# Side-chain changes in a minibinder against a sigma-70 region 4 domain-containing protein

The starting design is a helical minibinder of 70 residues, modelled against an RNA polymerase sigma-70 region 4 domain-containing protein from Lachnospiraceae bacterium KM106-2. The target sequence may represent a single domain.

Target: MDSITKVENEKKKEFLLRYRIATRKIESLEEQRESLIRTMRSAKAVRYSDMPHGNKQSDLSDYIVKLDEMINAITNTLAVKIQLQLEIEGNIVNMEDGLECDILRKHYIELKSFEEIAEELQYTYRHIIRMHSSALEHFKINGSC

Starting design: SDLEKAFRFADLLEKMEIEELAQIAIAIKIAQNGGGDDEEYQELMSEYSEEQREVVEDFIKILREIRENQ

Structure prediction before any mutation:
């Protein structure tokens, strides 16, 4: 594999990996939302206890604003994830080789390891790795290619 | 009262799937901006129960009050 092809394949991998990055960001935002809700519930439990409290109105307003900000962040990230999926799927469907399409979809959209893909498709791991390299060479970014 | 309404909204969000969260966030944005008509808001919220819509509407009112007083 020459150096020009290697650089182009790395760019294609970076593009394909953006979907996984967006997926992980959504998972992180969901964890933050759950943590925020738990914090709000703990504050409610303290207000029903014998313990003194701080500034109640400022705390409530802060939690409400944070909830709104969190759901907007989730919405924006989900829009990016959907757009990336449509772009990636649209570019994969133009490829001629069905096995190459399957490998790219399973690895970059379904987020399966190459070991899992080899097991599912009943190929050796080495064969899947070779076909993945071939798939990257044939994959075209932006549908125009 | 506002605290109770805020917890009802948090309870609603905890039970929702990611796509439902996106729909709710868009509906809140429409209601807060005043730029969309009531038909768009009503269409987005049409899949939810009356109780769920009331919880969302209460949250919108609280959020609006907070932003108006700043």
């Amino acid at each position: 594999m020459d150096s020009i092809t290697k650089v182009e394949n790395e760019k294609k991998k970076e593009f394909l990996l953006r979907y996984r990055i967006a997926t992980r960001k959504i998972e992180s935002l969901e964890e933050q939302r759950e943590s925020l809700i738990r914090t709000m519930r703990s504050a409610k439990a303290v207000r029903y206890s014998d313990m003194p409290h701080g500034n109640k109105q400022s705390d409530l307003s802060d939690y409400i604003v944070k909830l709104d900000e969190m759901i907007n962040a989730i919405t924006n990230t989900l829009a990016v994830k959907i757009q990336l999926q449509l772009e990636i799927e649209g570019n994969i469907v133009n490829m001629e080789d069905g096995l190459e399409c399957d490998i790219l979809r399973k690895h970059y959209i379904e987020l399966k390891s190459f070991e899992e893909i080899a097991e599912e498709l009943q190929y050796t791991y080495r064969h899947i790795i070779r076909m993945h390299s071939s798939a990257l060479e044939h994959f075209k970014i932006n549908g125009s290619c | 009262s506002d605290l109770e309404k805020a917890f009802r909204f948090a309870d609603l969000l905890e039970k929702m799937e990611i796509e439902e969260l996106a729909q709710i966030a868009i509906a809140i944005k429409i209601a807060q901006n005043g730029g969309g008509d009531d038909e768009e808001y009503q269409e987005l919220m049409s899949e939810y129960s009356e109780e769920q819509r009331e919880v969302v509407e209460d949250f919108i009112k609280i959020l609006r009050e907070i932003r108006e007083n700043q």

The binder engages a largely helical surface. From its first helix, Leu3, Ala6, Phe7 and Ala10 rest against the target's Leu60, Ile64, Met40 and Ile37 respectively, while Asp11 and Glu14 form salt bridges with the target's Arg41. Its second helix places Ile18 against the target's Ile74, Leu21 against Arg33 and Ala25 against Ile71. Its fourth gathers Phe59, Ile62 and Ile66 around the target's Ile64, with Leu63 and Arg67 meeting the target's Asp68.

All structures and binding effects described here are computational predictions that await testing in the laboratory. Each variant is made from, and compared with, the best design so far, called the template.

## L3F/K29R

L3F/K29R raises predicted affinity and becomes the template. In the first helix, Phe3 keeps leucine's contact with the target's Leu60 and also reaches Lys44. In the second, Arg29 forms a hydrogen bond with the target's Asn72, where lysine had no lasting partner. Either the broader ring or the guanidinium group could account for the gain.

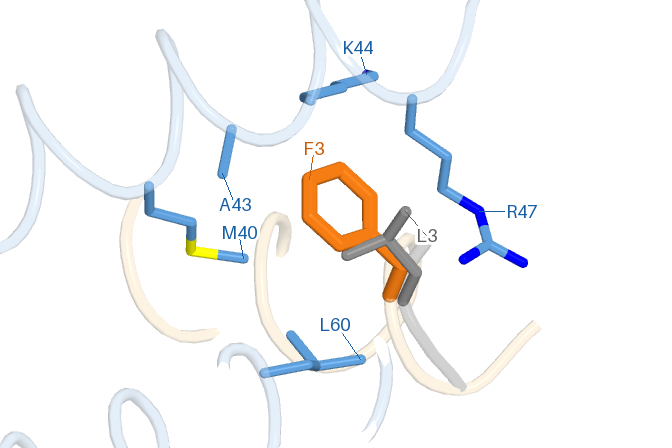
L3F near the target's Lys44 and Leu60, with the old side chain gray, the new one orange and target residues blue. Here and below, any dashes link polar atoms that lie close in one sampled model; some don't hold up in repeat predictions, and the text doesn't count them.

## L21F/R67K

With L21F/R67K, predicted affinity is lower. Phe21 extends from the target's Arg33 to Ile71 and Ile74, and Lys67 makes a salt bridge with the target's Asp68, whereas the template's arginine only grazes Val65. However, the binder's Leu13 loses its backbone hydrogen bond to Arg33, and its Ile18 and Ala22 part from Ile74 and Thr75. The ring may win its contacts by displacing its neighbours.

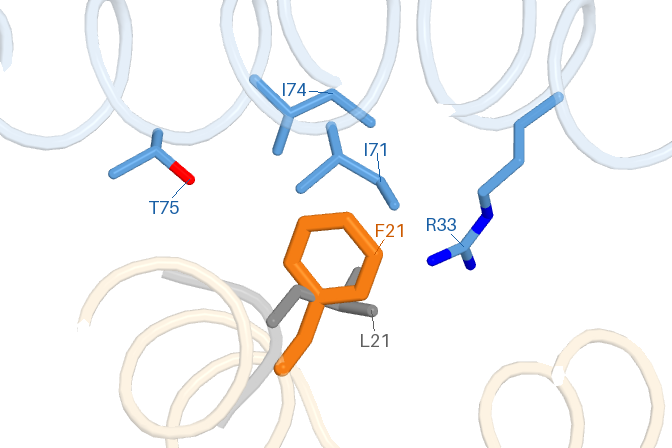
L21F beside the target's Arg33, Ile71, Ile74 and Thr75.

## A6L/I28V/R67Y

Predicted affinity falls for A6L/I28V/R67Y. Leu6 adds the target's Met40 and Leu60 to alanine's contact with Ile64, and Tyr67 lies against the target's Val65 and hydrogen-bonds to Asp68. Val28, like the isoleucine before it, only brushes the target. The interface looks richer, so the contacts do not explain the decline.

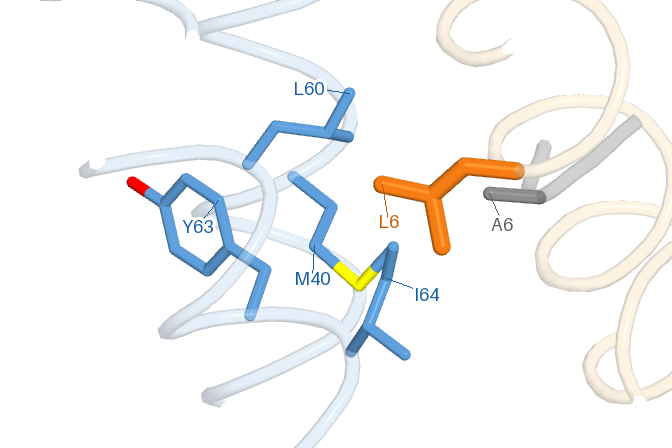
A6L among the target's Met40, Leu60, Tyr63 and Ile64.

## F9T/L63K

F9T/L63K gives far lower predicted affinity, and the binder can no longer be placed reliably. In the template, Phe9 covers the target's Leu67 and Ile71, while Leu63 lies against the target's Ile64 and Asp68. Although lysine might in principle pair with that aspartate, losing hydrophobic side chains from both the first and fourth helices could undermine the interface or the binder's own fold.

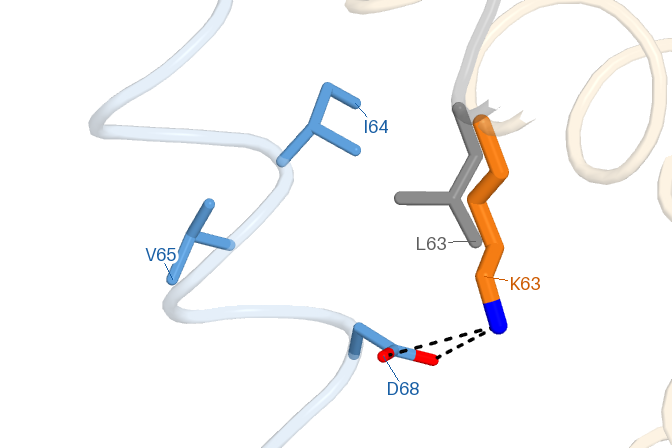
L63K near the target's Ile64, Val65 and Asp68.

## F3L/I26A

F3L/I26A lowers predicted affinity. The restored Leu3 still meets the target's Leu60 but trades Lys44 for Tyr48. Ala26 gives up isoleucine's contact with the target's Thr75, and the binder's Phe59 separates from Asp68. Both changes remove nonpolar surface, a plausible cost that cannot be assigned to either alone.

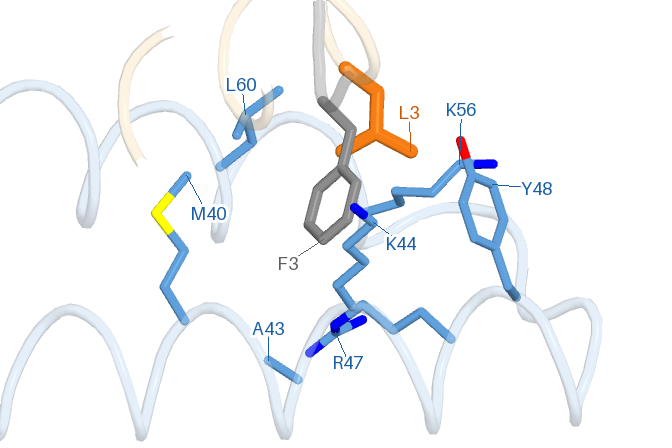
F3L with the target's Lys44, Tyr48 and Leu60.

## L21F/F59Y

For L21F/F59Y, predicted affinity is lower than the template's. Phe21 again spreads onto the target's Ile71 and Ile74, and again the Leu13 hydrogen bond to Arg33 and the Ala22 contact with Thr75 disappear. Tyr59, in the fourth helix, retains the target's Ile64 but not Asp68. The same losses in both Phe21 variants suggest crowding by the ring, though neither isolates it.

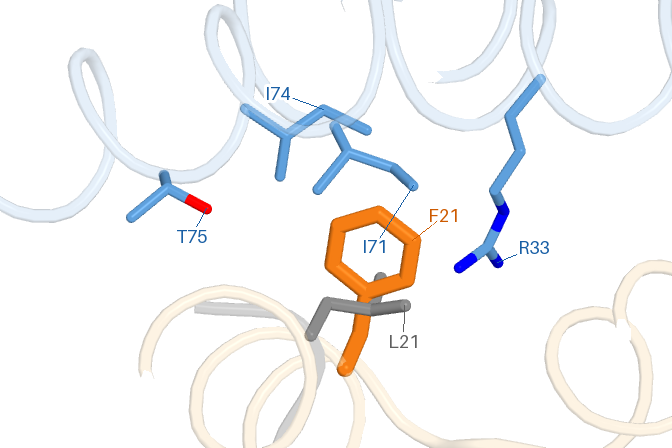
L21F facing the target's Arg33, Ile71 and Ile74.

## F3W/L63F/R67D

F3W/L63F/R67D leaves predicted affinity essentially unchanged, and the template stays. Trp3 keeps the target's Leu60 and exchanges Lys44 for Arg47, Asn55, Asp59 and Tyr63. Phe63 adds the target's Val65 to leucine's contacts, while Asp67 finds no regular partner. Large aromatics appear to be accommodated at binder positions 3 and 63, although gains and losses may be cancelling.

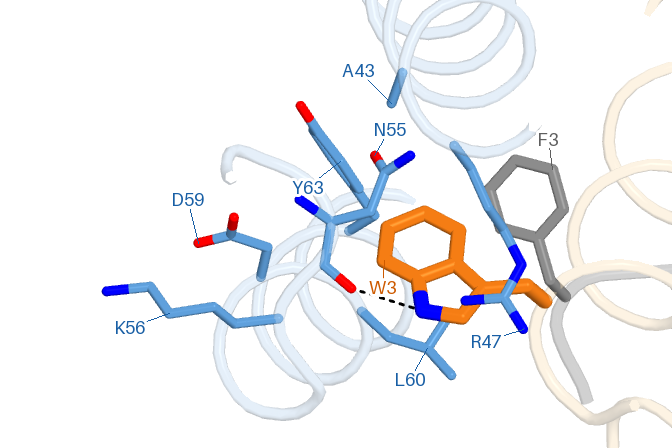
F3W among the target's Arg47, Asn55, Asp59, Leu60 and Tyr63.

## F3H/F9M/L63N

Predicted affinity drops sharply with F3H/F9M/L63N, for which no dependable binding arrangement emerges. Histidine puts a more polar ring where Phe3 met the target's Leu60, methionine replaces the ring over Leu67 and Ile71, and asparagine removes a hydrophobic neighbour of Ile64. As with F9T/L63K, binder positions 9 and 63 change together, so their effects remain entangled.

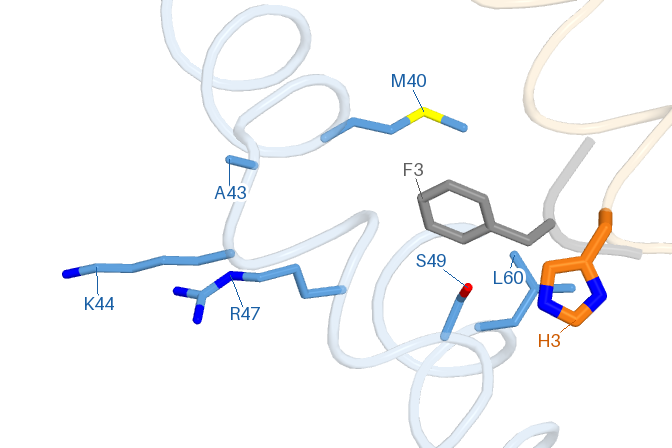
F3H near the target's Met40, Lys44, Arg47 and Leu60.

## R29F/I66R

R29F/I66R has much lower predicted affinity, and its placement on the target is uncertain. Phenylalanine cannot reproduce the hydrogen bond from Arg29 to the target's Asn72. Arginine brings a long, charged side chain to the spot where Ile66 fits against the target's Ser61 and Ile64, and partly burying that charge may be costly.

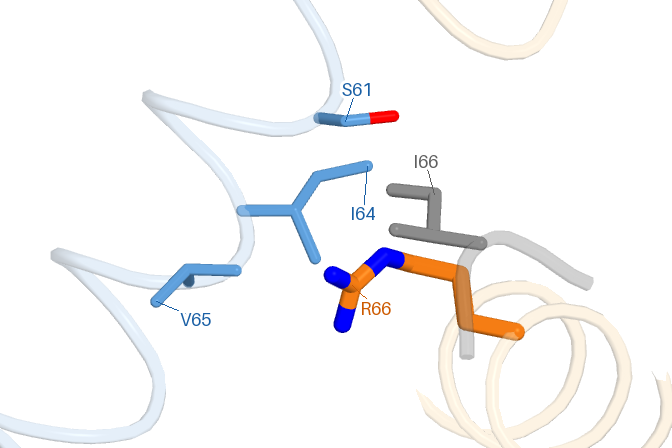
I66R beside the target's Ser61, Ile64 and Val65.

## F3D/A22E

The pair F3D/A22E brings a large fall in predicted affinity. Asp3 still touches the target's Leu60 and forms a salt bridge with Arg47, while Glu22 shifts from alanine's partner, Thr75, to Leu78. The binder's Ala25 and Ile26 lose the target's Ile71 and Thr75. The new ion pair seems a poor return for placing carboxylates beside leucines and loosening the second helix.

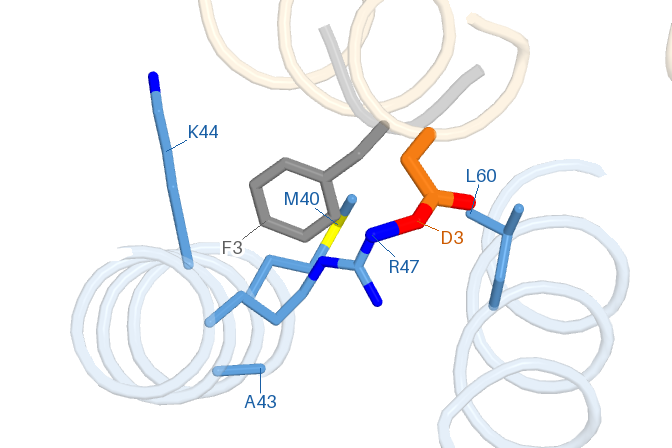
F3D near the target's Lys44, Arg47 and Leu60.

## I26F/R29G

I26F/R29G reduces predicted affinity. Phe26 does not maintain isoleucine's contact with the target's Thr75, Gly29 has no side chain to bond with Asn72, and the binder's Ala22 also leaves Thr75. The second helix thus loses part of its hold, and glycine may additionally make it less stable.

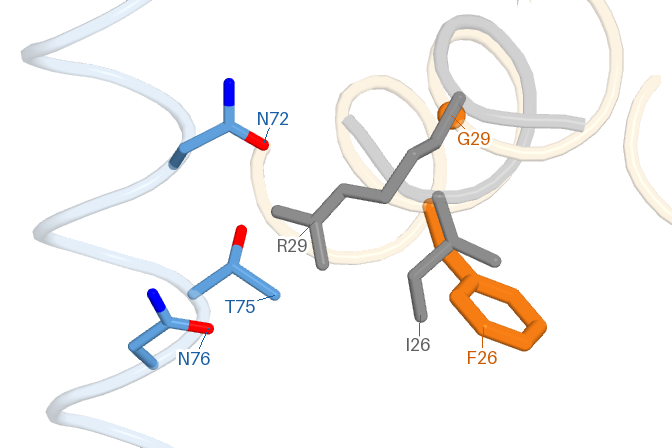
I26F and R29G opposite the target's Asn72, Thr75 and Asn76.

## F9K/A25K/I62N

With F9K/A25K/I62N, predicted affinity is far lower and the modelling settles on no trustworthy complex. In the template, Phe9 and Ala25 both touch the target's Ile71, and Ile62 touches its Ile64. The variant puts charged or polar groups at all these nonpolar contacts at once, so the result says little about any one change.

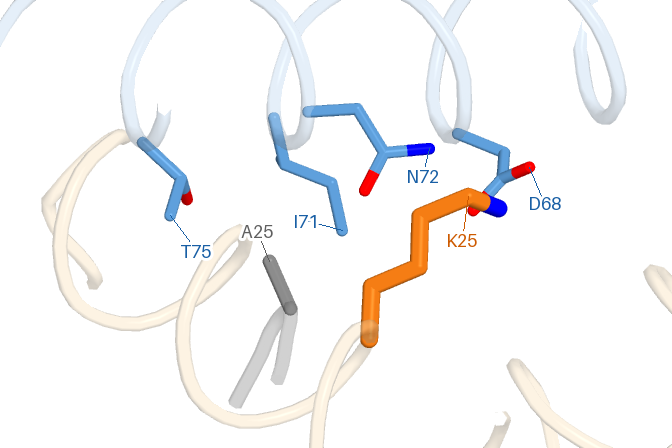
A25K, laid onto the template's pose, near the target's Asp68, Ile71, Asn72 and Thr75.

## I18A/A25V/F59E

A steep loss of predicted affinity accompanies I18A/A25V/F59E, again without a credible pose. Alanine is probably too short to replace Ile18 against the target's Ile26, Glu30 and Ile74. Valine adds branching beside the target's Ile71, and glutamate puts a negative charge where Phe59 met Ile64 and the acidic Asp68. Lost packing and charge repulsion are both possible causes.

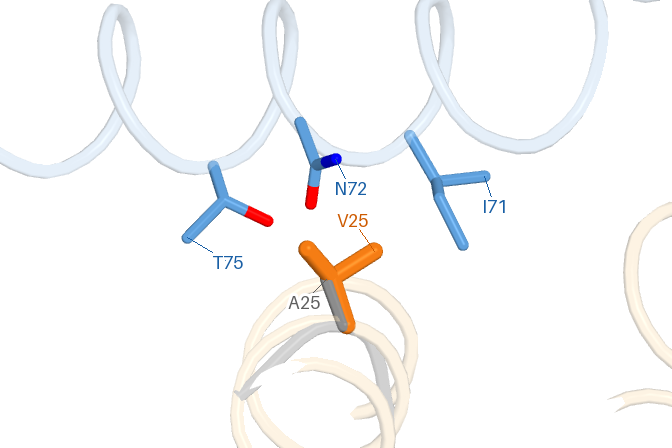
A25V, laid onto the template's pose, beside the target's Ile71, Asn72 and Thr75.

## I62L/I66V

I62L/I66V gives higher predicted affinity and is carried forward as the template. Both fourth-helix positions keep their partners, Leu62 on the target's Ile64 and Val66 on Ser61 and Ile64. Elsewhere, the binder's Ala10 gains Leu67, its Leu13 gains Ile71 and its Arg29 forms a salt bridge with Asp68, while its Ala6 leaves Ile64. Reshaping these side chains without adding polarity may let the whole binder settle more closely.

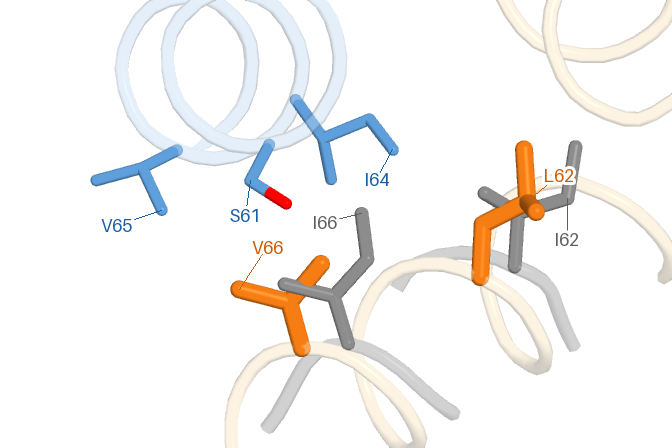
I62L and I66V against the target's Ser61, Ile64 and Val65.

## A22V/L62Q

Predicted affinity is lower for A22V/L62Q. Val22 still meets the target's Thr75 and Gln62 still meets its Ile64. Around them, the binder's Ala25 moves from Ile71 to Thr75, its Ile26 leaves Thr75 and its Phe9 leaves Leu67. Valine may nudge the second helix aside, and a polar amide probably suits Ile64 less well than leucine does.

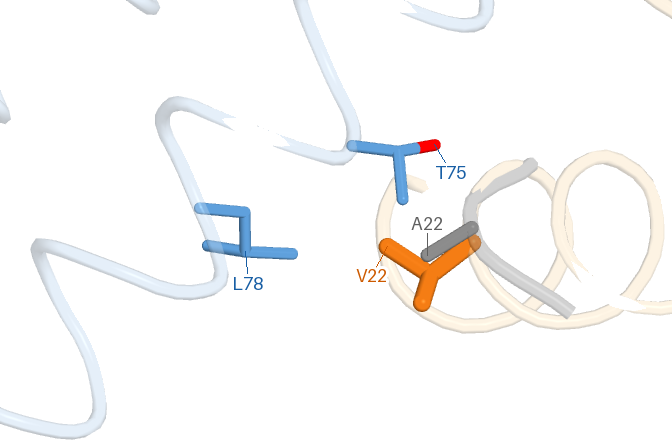
A22V next to the target's Thr75 and Leu78.

## F7I/L13Y/L62M

F7I/L13Y/L62M also lowers predicted affinity. Ile7 keeps the target's Arg41 but exchanges Lys44 for Met40, and Met62 stays on the target's Ile64. Tyr13 touches the target's Arg33 and Ile71 but lacks the backbone hydrogen bond that Leu13 made to Arg33. That bond was also missing in both Phe21 variants, which hints at its value, although other first-helix contacts shift here too.

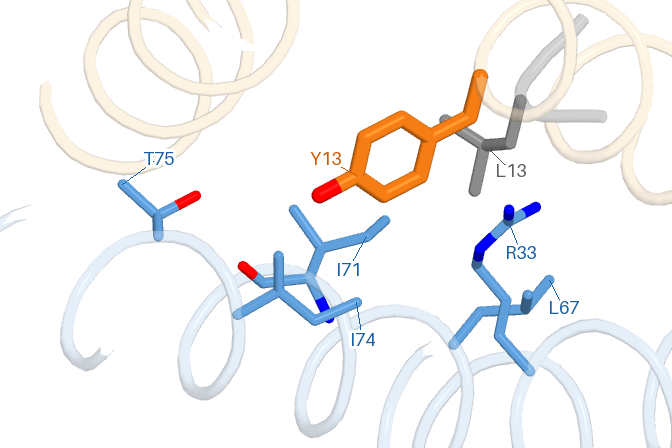
L13Y among the target's Arg33, Leu67, Ile71 and Ile74.

## E4D/A25K/F59Y

With E4D/A25K/F59Y, predicted affinity is higher, and the variant becomes the template. Asp4 hydrogen-bonds to the target's Tyr48, which glutamate only skimmed. Lys25 keeps alanine's contact with the target's Ile71, extends along Thr75 and hydrogen-bonds to Thr75 and Asn76. Tyr59 remains against the target's Ile64 and Leu67 and adds hydrogen bonds to the backbone at Ile64 and Asp68. The binder's Asp11 also gains a salt bridge with Lys44.

Lysine and tyrosine each offer a nonpolar body with a polar tip, which may suit these mixed surfaces. Both appeared earlier in variants that fared worse, so their effect seems to depend on the surrounding sequence.

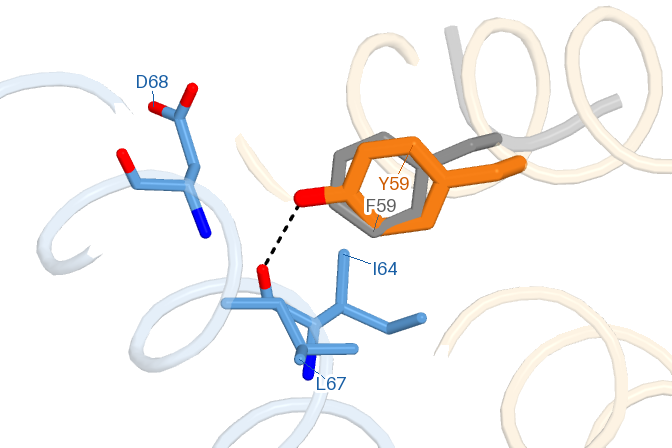
F59Y beside the target's Ile64, Leu67 and Asp68.

## F9Y/E14D

F9Y/E14D results in far lower predicted affinity. Tyr9 touches the target's Leu67 instead of Ile71. Asp14 stays against the target's Ile37 but loses the salt bridge with Arg41, presumably because it is shorter than glutamate. The binder's Phe7 also leaves Met40 and Ala43. Either the lost ion pair or the added hydroxyl could unsettle the first helix.

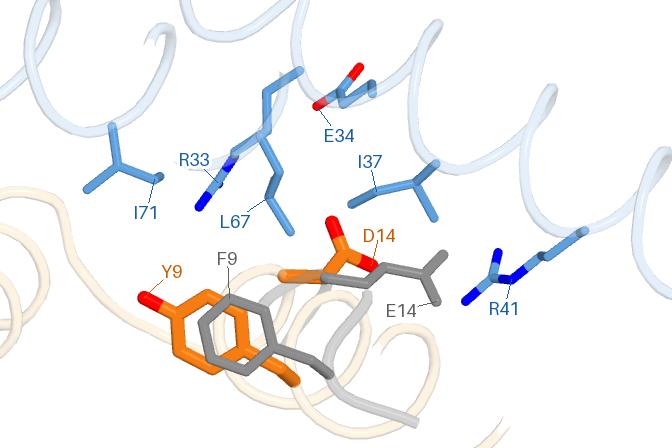
F9Y and E14D with the target's Ile37, Arg41, Leu67 and Ile71.

## The resulting design

The best design overall carries L3F/E4D/A25K/K29R/F59Y/I62L/I66V. Its predicted affinity is far higher than that of the starting design, and its interface is modelled with confidence.

Final design: SDFDKAFRFADLLEKMEIEELAQIKIAIRIAQNGGGDDEEYQELMSEYSEEQREVVEDYIKLLREVRENQ

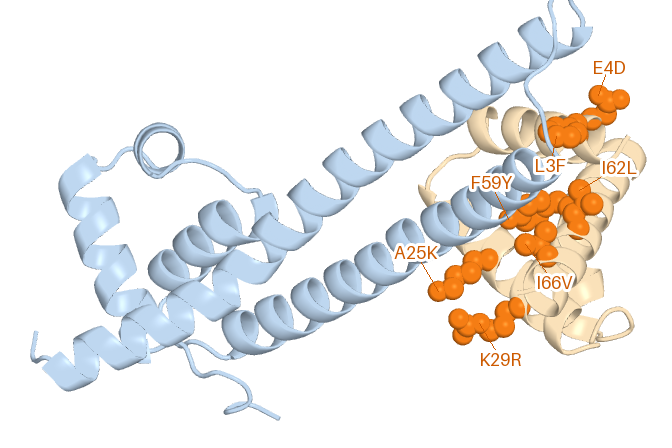
The final complex, with the target pale blue, the binder pale orange and the side chains that differ from the start as orange spheres.

## What the target asks of a binder

The predictions favor hydrophobic cover over the target's Leu60, Ile64, Leu67, Ile71 and Ile74, bordered by polar bonds. Because changes always came in groups, preferences at single positions are inferences.

In the binder's first helix, they favor large aromatics at positions 3 and 7, phenylalanine at 9, and Leu13 with its backbone bond to the target's Arg33. Asp11 and Glu14 supply negative charge for the target's Arg41 and Lys44, and Asp4 bonds to its Tyr48. In the second helix, aliphatic Ile18 and Leu21 meet the target's Ile74, and Lys25 reaches across Ile71 to Thr75 and Asn76. Arg29 is retained, although it makes no persistent contact in the final model. In the fourth helix, Leu62, Leu63 and Val66 surround the target's Ile64, Tyr59 adds bonds to its backbone, and Arg67 pairs with its Asp68.

The predictions argue against replacing Phe9, since every variant that did so fared far worse. They also disfavor polar or charged side chains at binder positions 3, 62, 63 and 66, glutamate at 59, added bulk at 13, 21 or 22, and shortening Glu14 or Ile18. New contacts appear most useful when the existing packing and hydrogen bonds largely survive around them.